Hfq is a bacterial RNA-binding protein, and the version targeted here comes from Alphaproteobacteria. The site is a patch of strands and neighboring loops, where hydrophobic side chains lie alongside charged ones.

Target sequence: MADKQTSLQDLFLNALRKSKTPVTMFLVKGVKLQGIVTWFDNFSVLLRRDGQSQLIYKHAISTIMPSGPLDVEGIVDSIGENGSKNPGLQEIFLNAVRRQEENVTMFLVNGVMLQGGIVAFDLFCMLLQREGMSQLVYKHAVSTVQPAHPLNLADEQAAGDA

The binder is an antibody Fv, and it starts as: VH: QVQLVQSGAEVKKPGASVKVSCKAFGYNFTHYAIHWVRQAPGQGLEWVGWINPFKGKTRYAQKFQGRVTMTRDTSISTAYMELSRLRSDDTAVYYCARLNFDYDEISASWGQGTMVTVSS VL: DIQMTQSPSSVSASVGDRVTIACQASQYLFFALNWYQQRPGKAPQLLIYKASSLQSGVPSRFSGSGSGTDFTLTINSLQPEDFATYYCQQTLSYPWTFGGGTKLEIK

The two are predicted to dock like this:
Amino acid sequence: MADKQTSLQDLFLNALRKSKTPVTMFLVKGVKLQGIVTWFDNFSVLLRRDGQSQLIYKHAISTIMPSGPLDVEGIVDSIGENGSKNPGLQEIFLNAVRRQEENVTMFLVNGVMLQGGIVAFDLFCMLLQREGMSQLVYKHAVSTVQPAHPLNLADEQAAGDA
Amino acid sequence: QVQLVQSGAEVKKPGASVKVSCKAFGYNFTHYAIHWVRQAPGQGLEWVGWINPFKGKTRYAQKFQGRVTMTRDTSISTAYMELSRLRSDDTAVYYCARLNFDYDEISASWGQGTMVTVSS
Amino acid sequence: DIQMTQSPSSVSASVGDRVTIACQASQYLFFALNWYQQRPGKAPQLLIYKASSLQSGVPSRFSGSGSGTDFTLTINSLQPEDFATYYCQQTLSYPWTFGGGTKLEIK
């Protein structure tokens, strides 16, 4: 399949589906679901546990955390440094966090605090990594992203202008 | 019941190296990082670094960069910390620990500690 | 690196007393702060995580408060087993750093 819009979300979900890696899925309303991703489309994910399947709408998901090892380096490499020619504030900010390898505190709309580095992002998701373990975070579940140290946004904006 | 069991005490001369082992029980070794923390006699705690056993990724405190090497053997669920070019101020108890303060599980499991004495 | 300043360095107290221990960070931590207890000859044990959350199995006489840069550990009605050294630790960024410790002694 051609990556017409290099999609972190699709690469991550497909890796989980192919590897049958168990996941914990945290929903925006605080429910925790566990199982194996067996199918997904633009709006939903099918999660199987104990021979039963649940359809989960993506808008209800906060994060997806693999319960076992998942090699995400190929996914991160596939997304690369391909930024927009005229990036908006969010892309400038998230690229600064990623390029400067800055640890962030991420506050979710449901009051949960996550910590880690942002190693990749796309239109809808961020890949948060801490101590080599990764989880997919849906942007709609995020209230704020706070870097541990001041970011140098001037350099990121100047690089984009070139 | 998570348990971390470390190798025994060591006495070394300045300039030597030491390798401390930490064997993990009661959980899937590749799912969590192992941190190393040391404590000189009568002193506080100092973070040395971590290793993720899955692919062996490491992070070291800058103070130890170039002298410390963390490795693991996943077939025996064991992490290692090697410190080279030892000095007398490296005398300390070295702990391994599985420290997780995230979302799904909160845990702090420490090894019993390994005394490393560097004497001239 | 984030510097953690802990006070007092020691405190003398009796069984039944209330004790408070302070920890200050050199930069804003939100609530990324832990408290540990270390008994002589033993590894540290987690008491409090995320500034105020009590670890499973820790008695309710222990409590944590604060956010940002100023944090407090409170022990109500001291018991004989509480005489130990206490450390704060920030988890915001690497290297993780600890306070210098507070030794709680019987007197």

All structures and binding changes below are computational predictions, and none has been confirmed by measurement. Antibody residues are labeled heavy or light and numbered sequentially along each chain; residues with neither label belong to Hfq.

## Design 1: heavy Trp50→His, light Gln27→Asp

If heavy Trp50→His and light Gln27→Asp were made, binding would probably be severely compromised. Heavy Trp50, in CDR-H2, rests against Hfq's Glu131, while light Gln27 only grazes Ala148. The mutant has no reliable docked structure. The smaller ring at heavy 50 is the likelier cause, but the pair leaves that open.

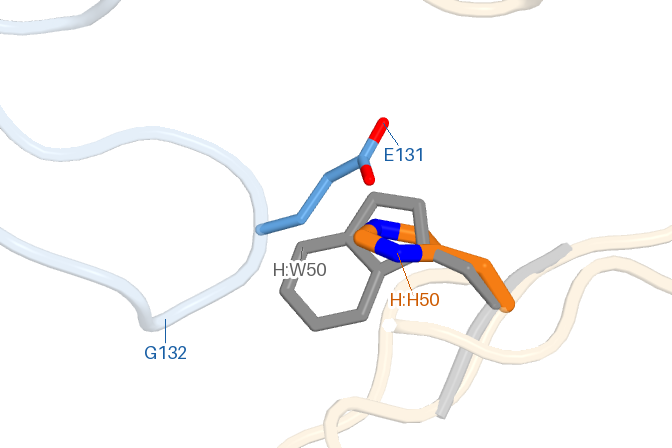
Heavy Trp50→His is overlaid on the earlier pose near Glu131 and Gly132, with the old side chain gray, the new one orange and Hfq residues blue. Throughout, dashed lines are the polar contacts of just the one model drawn; the text follows the consensus of the predictions, so the two can differ.

## Design 2: heavy Phe54→Leu, heavy Tyr103→Trp

Heavy Phe54→Leu with heavy Tyr103→Trp, against the starting design: predicted binding is worse. Heavy Phe54 leans on Pro69, whereas leucine finds no lasting partner. In CDR-H3, heavy Tyr103 sits among Phe26, Met65, Val112 and Leu114. Tryptophan trades Met65 for Ser62, Thr63 and Leu108 and hydrogen-bonds to Gln135, so a wider reach at one position does not guarantee a better design.

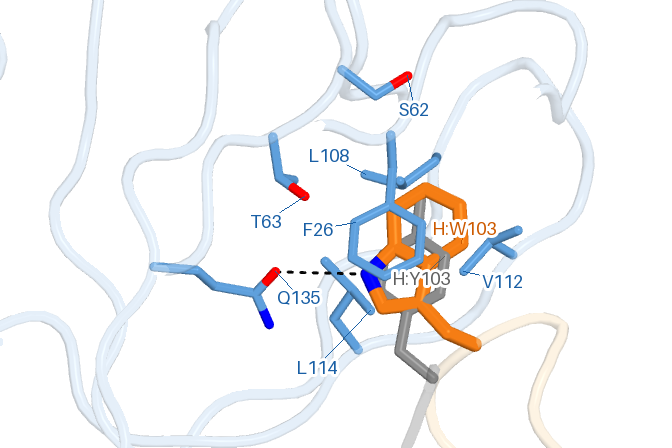
Heavy Tyr103→Trp is shown among Hfq residues including Phe26, Val112, Leu114 and Gln135.

## Design 3: heavy Asn52→Tyr, light Phe31→Ile

Relative to the starting design, heavy Asn52→Tyr with light Phe31→Ile is predicted to strengthen the association. Heavy Asn52 hydrogen-bonds to the backbone of Glu131. Tyrosine gives up that bond and spreads across Glu131, Gly132 and Met133, while light Ile31 keeps phenylalanine's contact with Met113.

Nearby, heavy His31 gains hydrogen bonds to the Pro66 and Gly68 backbone, and heavy His35 swaps its bond to Glu131 for packing. Broader coverage of the Glu131 loop may explain the gain, though neither mutation is tested alone. Both carry forward.

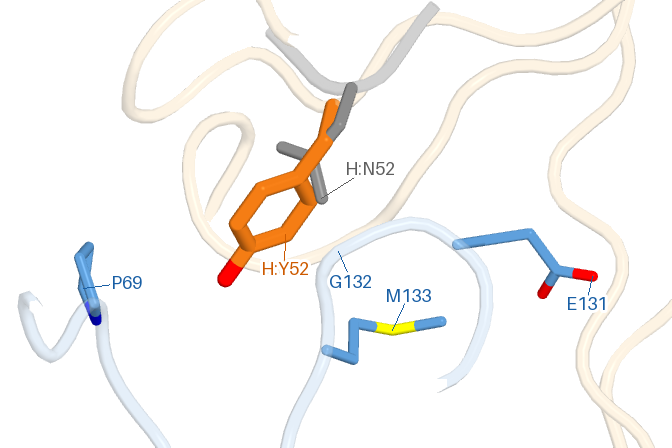
Heavy Asn52→Tyr is shown with Hfq's Pro69, Glu131, Gly132 and Met133.

## Design 4: heavy Phe54→Asn, light Thr91→Asn

Here's the takeaway for heavy Phe54→Asn with light Thr91→Asn: predicted binding deteriorates sharply. In the best design so far, heavy Phe54 covers Pro69, Leu70 and Asp71, and light Thr91 hydrogen-bonds to Gln115. The mutant cannot be placed on Hfq with confidence. A small amide is probably a poor substitute for a ring against proline and leucine, although the light mutation may contribute.

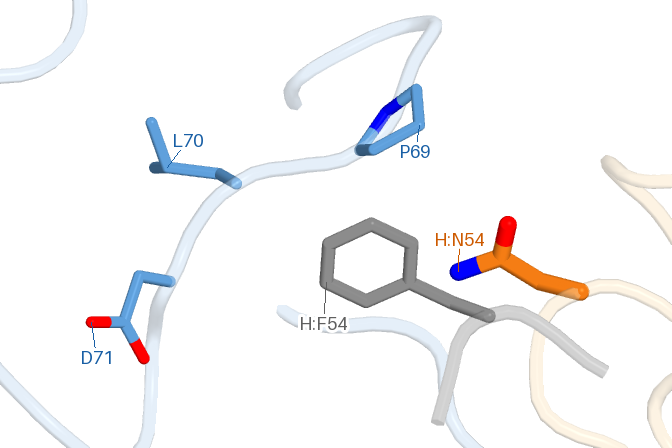
Heavy Phe54→Asn is shown beside Hfq's Pro69, Leu70 and Asp71.

## Design 5: heavy Trp50→Asn

If heavy Trp50→Asn were made in the best design so far, binding would probably suffer badly. With the large ring beside Glu131 gone, no convincing complex forms in the model. Asparagine could in principle hydrogen-bond to glutamate, so this suggests that the position needs tryptophan's broad surface more than a polar partner.

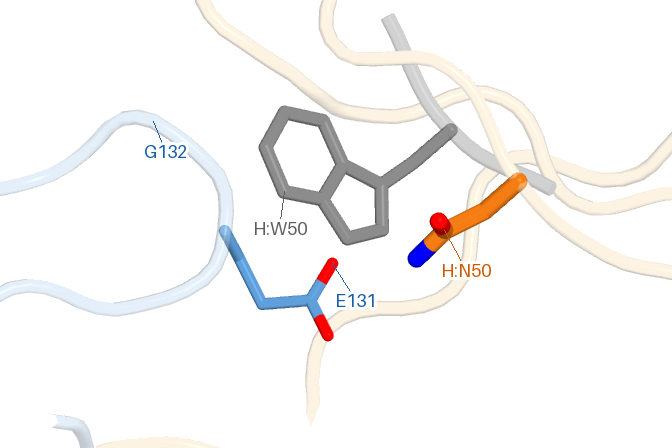
Heavy Trp50→Asn is shown next to Hfq's Glu131 and Gly132.

## Design 6: heavy Lys57→Gln

Heavy Lys57→Gln, against the best design so far: predicted binding is about equivalent. The CDR-H2 lysine hydrogen-bonds to Gln129, and glutamine makes no consistent contact. That bond appears dispensable, perhaps because water can serve the same groups. The mutation is not kept.

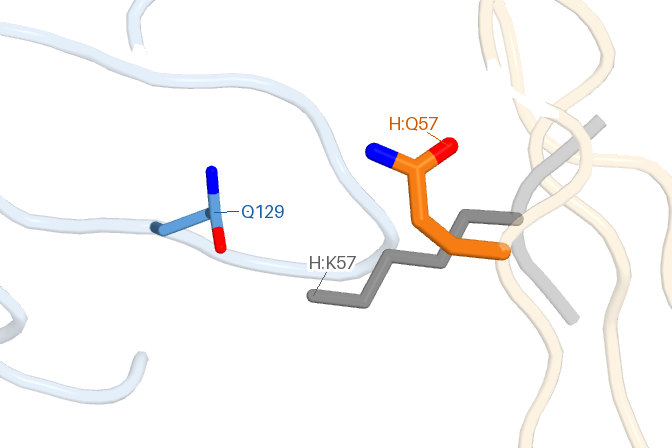
Heavy Lys57→Gln is shown with Hfq's Gln129.

## Design 7: heavy Phe54→Ile

Relative to the best design so far, heavy Phe54→Ile is expected to weaken the association greatly. Removing the ring from Pro69, Leu70 and Asp71 leaves the binding mode unresolved. Isoleucine is hydrophobic too, so shape is the likely issue: a flat aromatic face can lie against proline in a way a branched chain cannot.

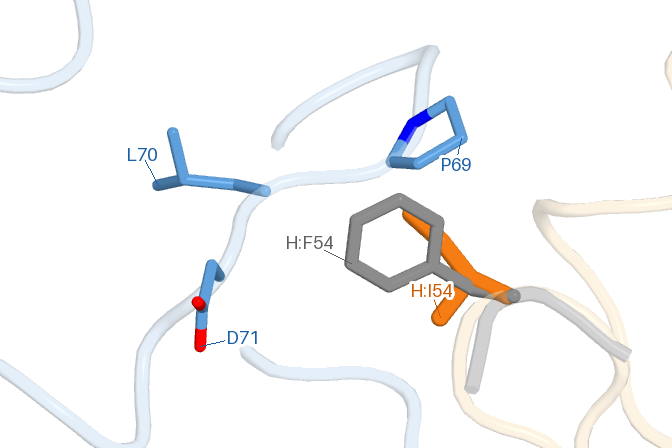
Heavy Phe54→Ile is overlaid on the earlier pose beside Hfq's Pro69, Leu70 and Asp71.

## Design 8: heavy His31→Gln, light Ala32→Met

The takeaway for heavy His31→Gln with light Ala32→Met is that modelled binding deteriorates. In CDR-H1, glutamine still lies against Ser67 and Gly68, but it hydrogen-bonds to the backbone of Ser67 instead of Pro66 and Gly68. Light Met32 presses on Met113 and Gln115, which alanine hardly reaches. Heavy His35 gains a hydrogen bond to Glu131, as does the light Leu92 backbone to Gln115. With so much gained, the contacts do not readily explain the decline.

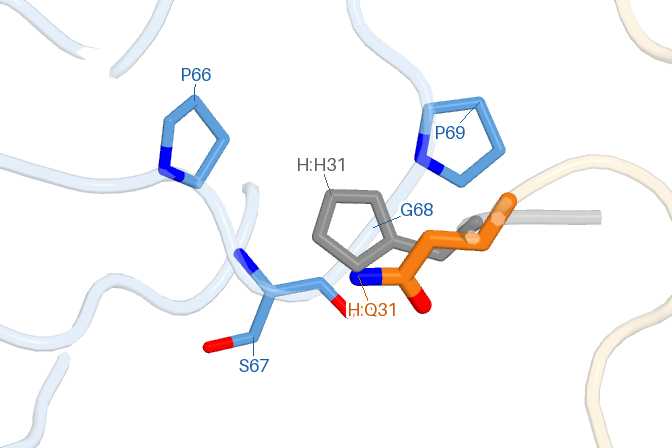
Heavy His31→Gln is shown along Hfq's Pro66, Ser67, Gly68 and Pro69.

## Design 9: heavy Trp50→Arg, heavy Glu105→Trp

If heavy Trp50→Arg and heavy Glu105→Trp were made, binding would probably fall far below the best design so far. One mutation removes the ring against Glu131, and the other adds bulk at a CDR-H3 position with no regular Hfq contact. No trustworthy pose emerges, and either change could be responsible.

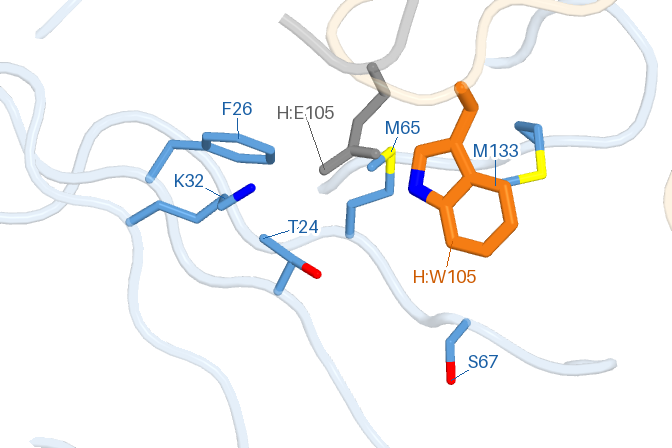
Heavy Glu105→Trp is shown with Hfq residues including Phe26, Lys32, Met65 and Met133.

## Design 10: heavy Tyr32→Glu, light Lys50→Leu

Heavy Tyr32→Glu with light Lys50→Leu, against the best design so far: predicted binding is far worse. Heavy Tyr32 touches Met133, while light Lys50, in CDR-L2, lies along Met113 and hydrogen-bonds to its backbone. The mutant's placement is uncertain. Glutamate would put a charge beside a nonpolar methionine, and leucine's side chain cannot donate a hydrogen bond, so both are plausible costs.

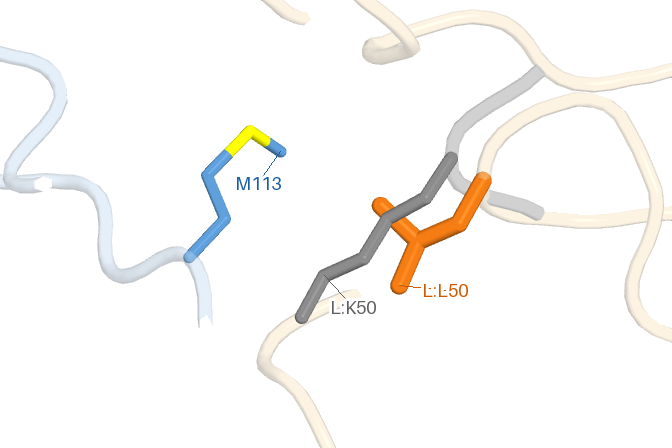
Light Lys50→Leu is shown beside Hfq's Met113.

## Design 11: heavy Asp104→Ser

Relative to the best design so far, heavy Asp104→Ser leaves the predicted association essentially unaltered. This CDR-H3 aspartate sits against Phe26, whereas serine only brushes Thr24, Lys32 and Met65. The acidic side chain seems to offer little net benefit, but serine does no better and is not kept.

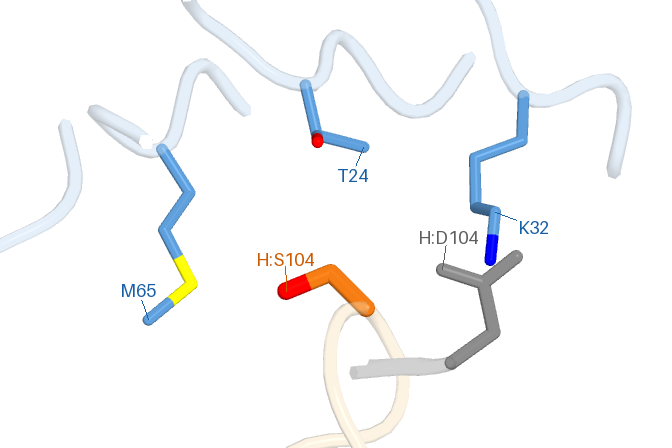
Heavy Asp104→Ser is shown near Hfq's Thr24, Lys32 and Met65, with the old binder overlaid on the new pose.

## Design 12: heavy Trp50→Arg

Here's the takeaway for heavy Trp50→Arg alone: computed binding deteriorates steeply. A positive charge beside Glu131 might offer a salt bridge, yet the model finds no dependable way to dock. As with histidine and asparagine here, the simplest reading is that tryptophan's large, rigid ring is missed, either against Hfq or as support for the antibody's own loops.

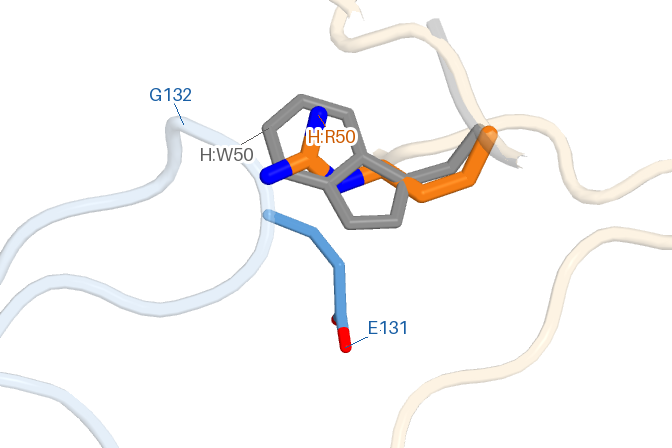
Heavy Trp50→Arg is overlaid on the earlier pose near Hfq's Glu131 and Gly132.

## Design 13: heavy His31→Tyr, heavy Tyr52→Asp

If heavy His31→Tyr and heavy Tyr52→Asp were made, binding would probably be heavily compromised. In the best design so far, heavy His31 holds the Pro66 and Gly68 backbone, and heavy Tyr52 covers Glu131 through Met133. The mutant yields no credible complex. Aspartate may repel Glu131, and tyrosine may be too long to reproduce histidine's hydrogen bonds.

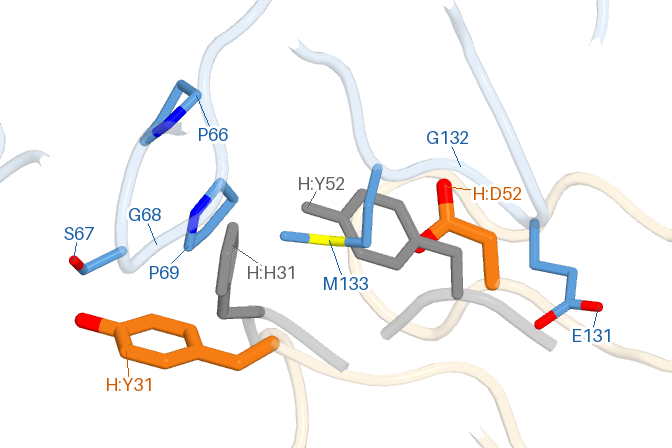
Heavy His31→Tyr and heavy Tyr52→Asp are shown with Hfq's Pro66 through Pro69 and Glu131 through Met133.

## Design 14: heavy Asp104→Gly

Heavy Asp104→Gly, against the best design so far: predicted binding is better. Aspartate's packing against Phe26 gives way to faint contact with Phe26, Lys32 and Met65, and heavy Phe54 and heavy Lys55 stop packing against Asp71. These contacts do not account for the gain. Serine also removes the charge, to no benefit, so glycine's tiny size or backbone freedom may help CDR-H3 settle. The mutation carries forward.

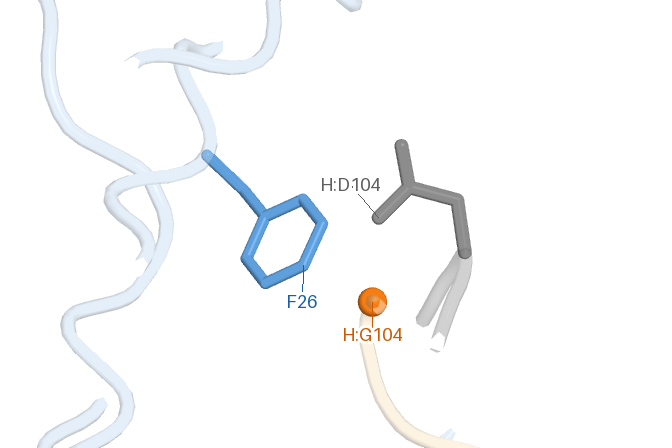
Heavy Asp104→Gly is shown by Hfq's Phe26, with the old binder overlaid on the new pose.

## Design 15: light Leu92→Thr, light Trp96→Tyr

Relative to the best design so far, light Leu92→Thr with light Trp96→Tyr strengthens the modelled association. Both sit in CDR-L3. Light Tyr96 keeps tryptophan's packing against Glu131 and adds hydrogen bonds to Arg130 and Glu131. Light Thr92 loses leucine's backbone bond to Asn103 and only skims Asn103 and Gln115.

Light Thr91 also loses its backbone bond to Gln115, and light Tyr94 its packing against Glu131. A hydroxyl that can both donate and accept hydrogen bonds plausibly suits this charged loop, but the two mutations are not separated. Both are kept.

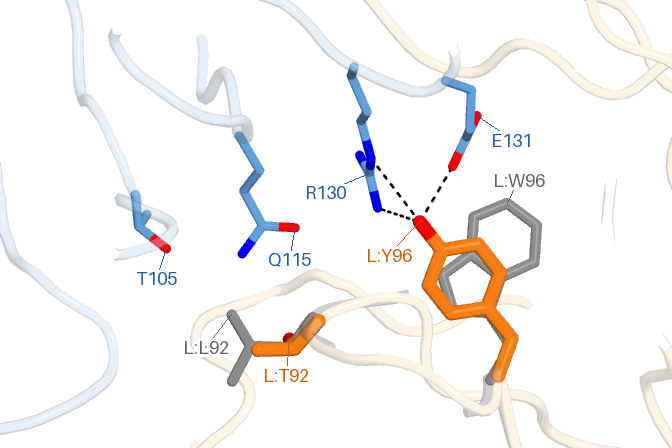
Light Leu92→Thr and light Trp96→Tyr are shown with Hfq's Thr105, Gln115, Arg130 and Glu131.

## Design 16: heavy Ala33→Leu, heavy Tyr103→Asn

The takeaway for heavy Ala33→Leu with heavy Tyr103→Asn is a large drop in expected binding. In the best design so far, heavy Ala33 fits against Glu131, while heavy Tyr103 nestles among Phe26, Thr63, Leu108, Val112 and Leu114 and hydrogen-bonds to Asn110. The mutant has no well-defined pose. Leucine may crowd Glu131, and asparagine would likely leave the hydrophobic patch underfilled.

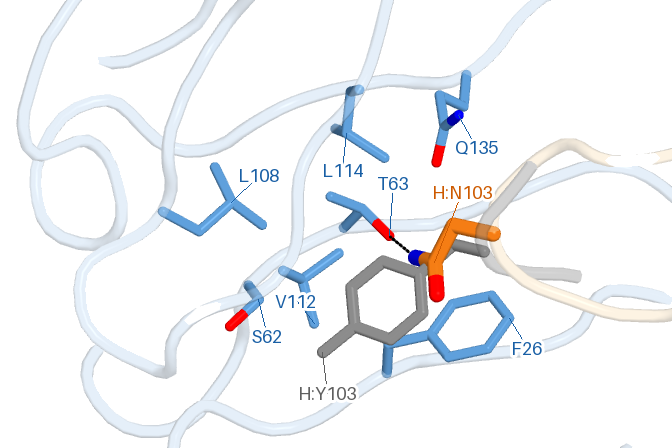
Heavy Tyr103→Asn is shown among Hfq residues including Phe26, Leu108, Val112 and Leu114.

## What Hfq wants from a binder

Design 15 is the best overall, combining heavy Asn52→Tyr and Asp104→Gly with light Phe31→Ile, Leu92→Thr and Trp96→Tyr. It is predicted to bind far better than the start, with moderate confidence in the modelled interface.

Final sequence: VH: QVQLVQSGAEVKKPGASVKVSCKAFGYNFTHYAIHWVRQAPGQGLEWVGWIYPFKGKTRYAQKFQGRVTMTRDTSISTAYMELSRLRSDDTAVYYCARLNFDYGEISASWGQGTMVTVSS VL: DIQMTQSPSSVSASVGDRVTIACQASQYLFIALNWYQQRPGKAPQLLIYKASSLQSGVPSRFSGSGSGTDFTLTINSLQPEDFATYYCQQTTSYPYTFGGGTKLEIK

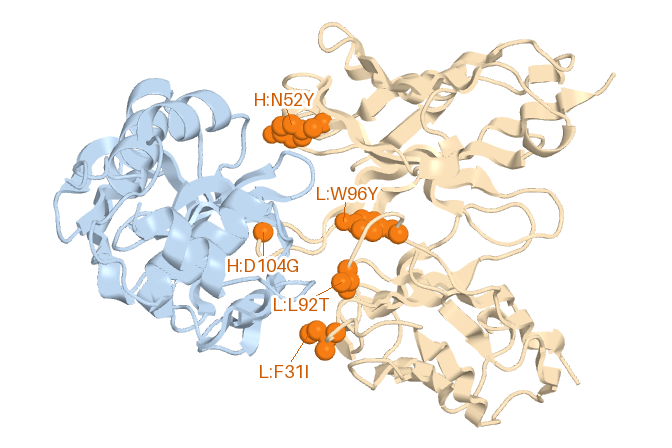
The whole final complex shows Hfq in pale blue and the antibody in pale orange, with side chains that differ from the start as orange spheres.

The predictions favor an aromatic surround for Hfq's Arg130 to Met133 stretch. Heavy Trp50 lies against Glu131 alongside heavy Ala33 and His35, and heavy Tyr32 and Tyr52 cover Met133. Light Tyr94 and Tyr96 hydrogen-bond to Glu131, while heavy Asp102 forms a salt bridge with Arg130.

Along the Pro66 to Asp71 stretch, they favor histidine at heavy 31 for backbone hydrogen bonds and phenylalanine at heavy 54, with heavy Lys55 pairing with Asp71. On the strands, heavy Tyr103 fills the hydrophobic patch, with glycine preferred next to it at heavy 104. Light Phe30 meets Phe107, and light Ile31 and Lys50 hold Met113. Heavy Lys57's hydrogen bond looks optional.

The clearest changes to avoid are swapping heavy Trp50 for a polar or charged residue, or heavy Phe54 for a branched one. Paired mutations argue more tentatively against shrinking or enlarging heavy Tyr103, replacing heavy His31 or light Lys50, adding bulk at heavy 33, or putting acids at heavy 32 and 52.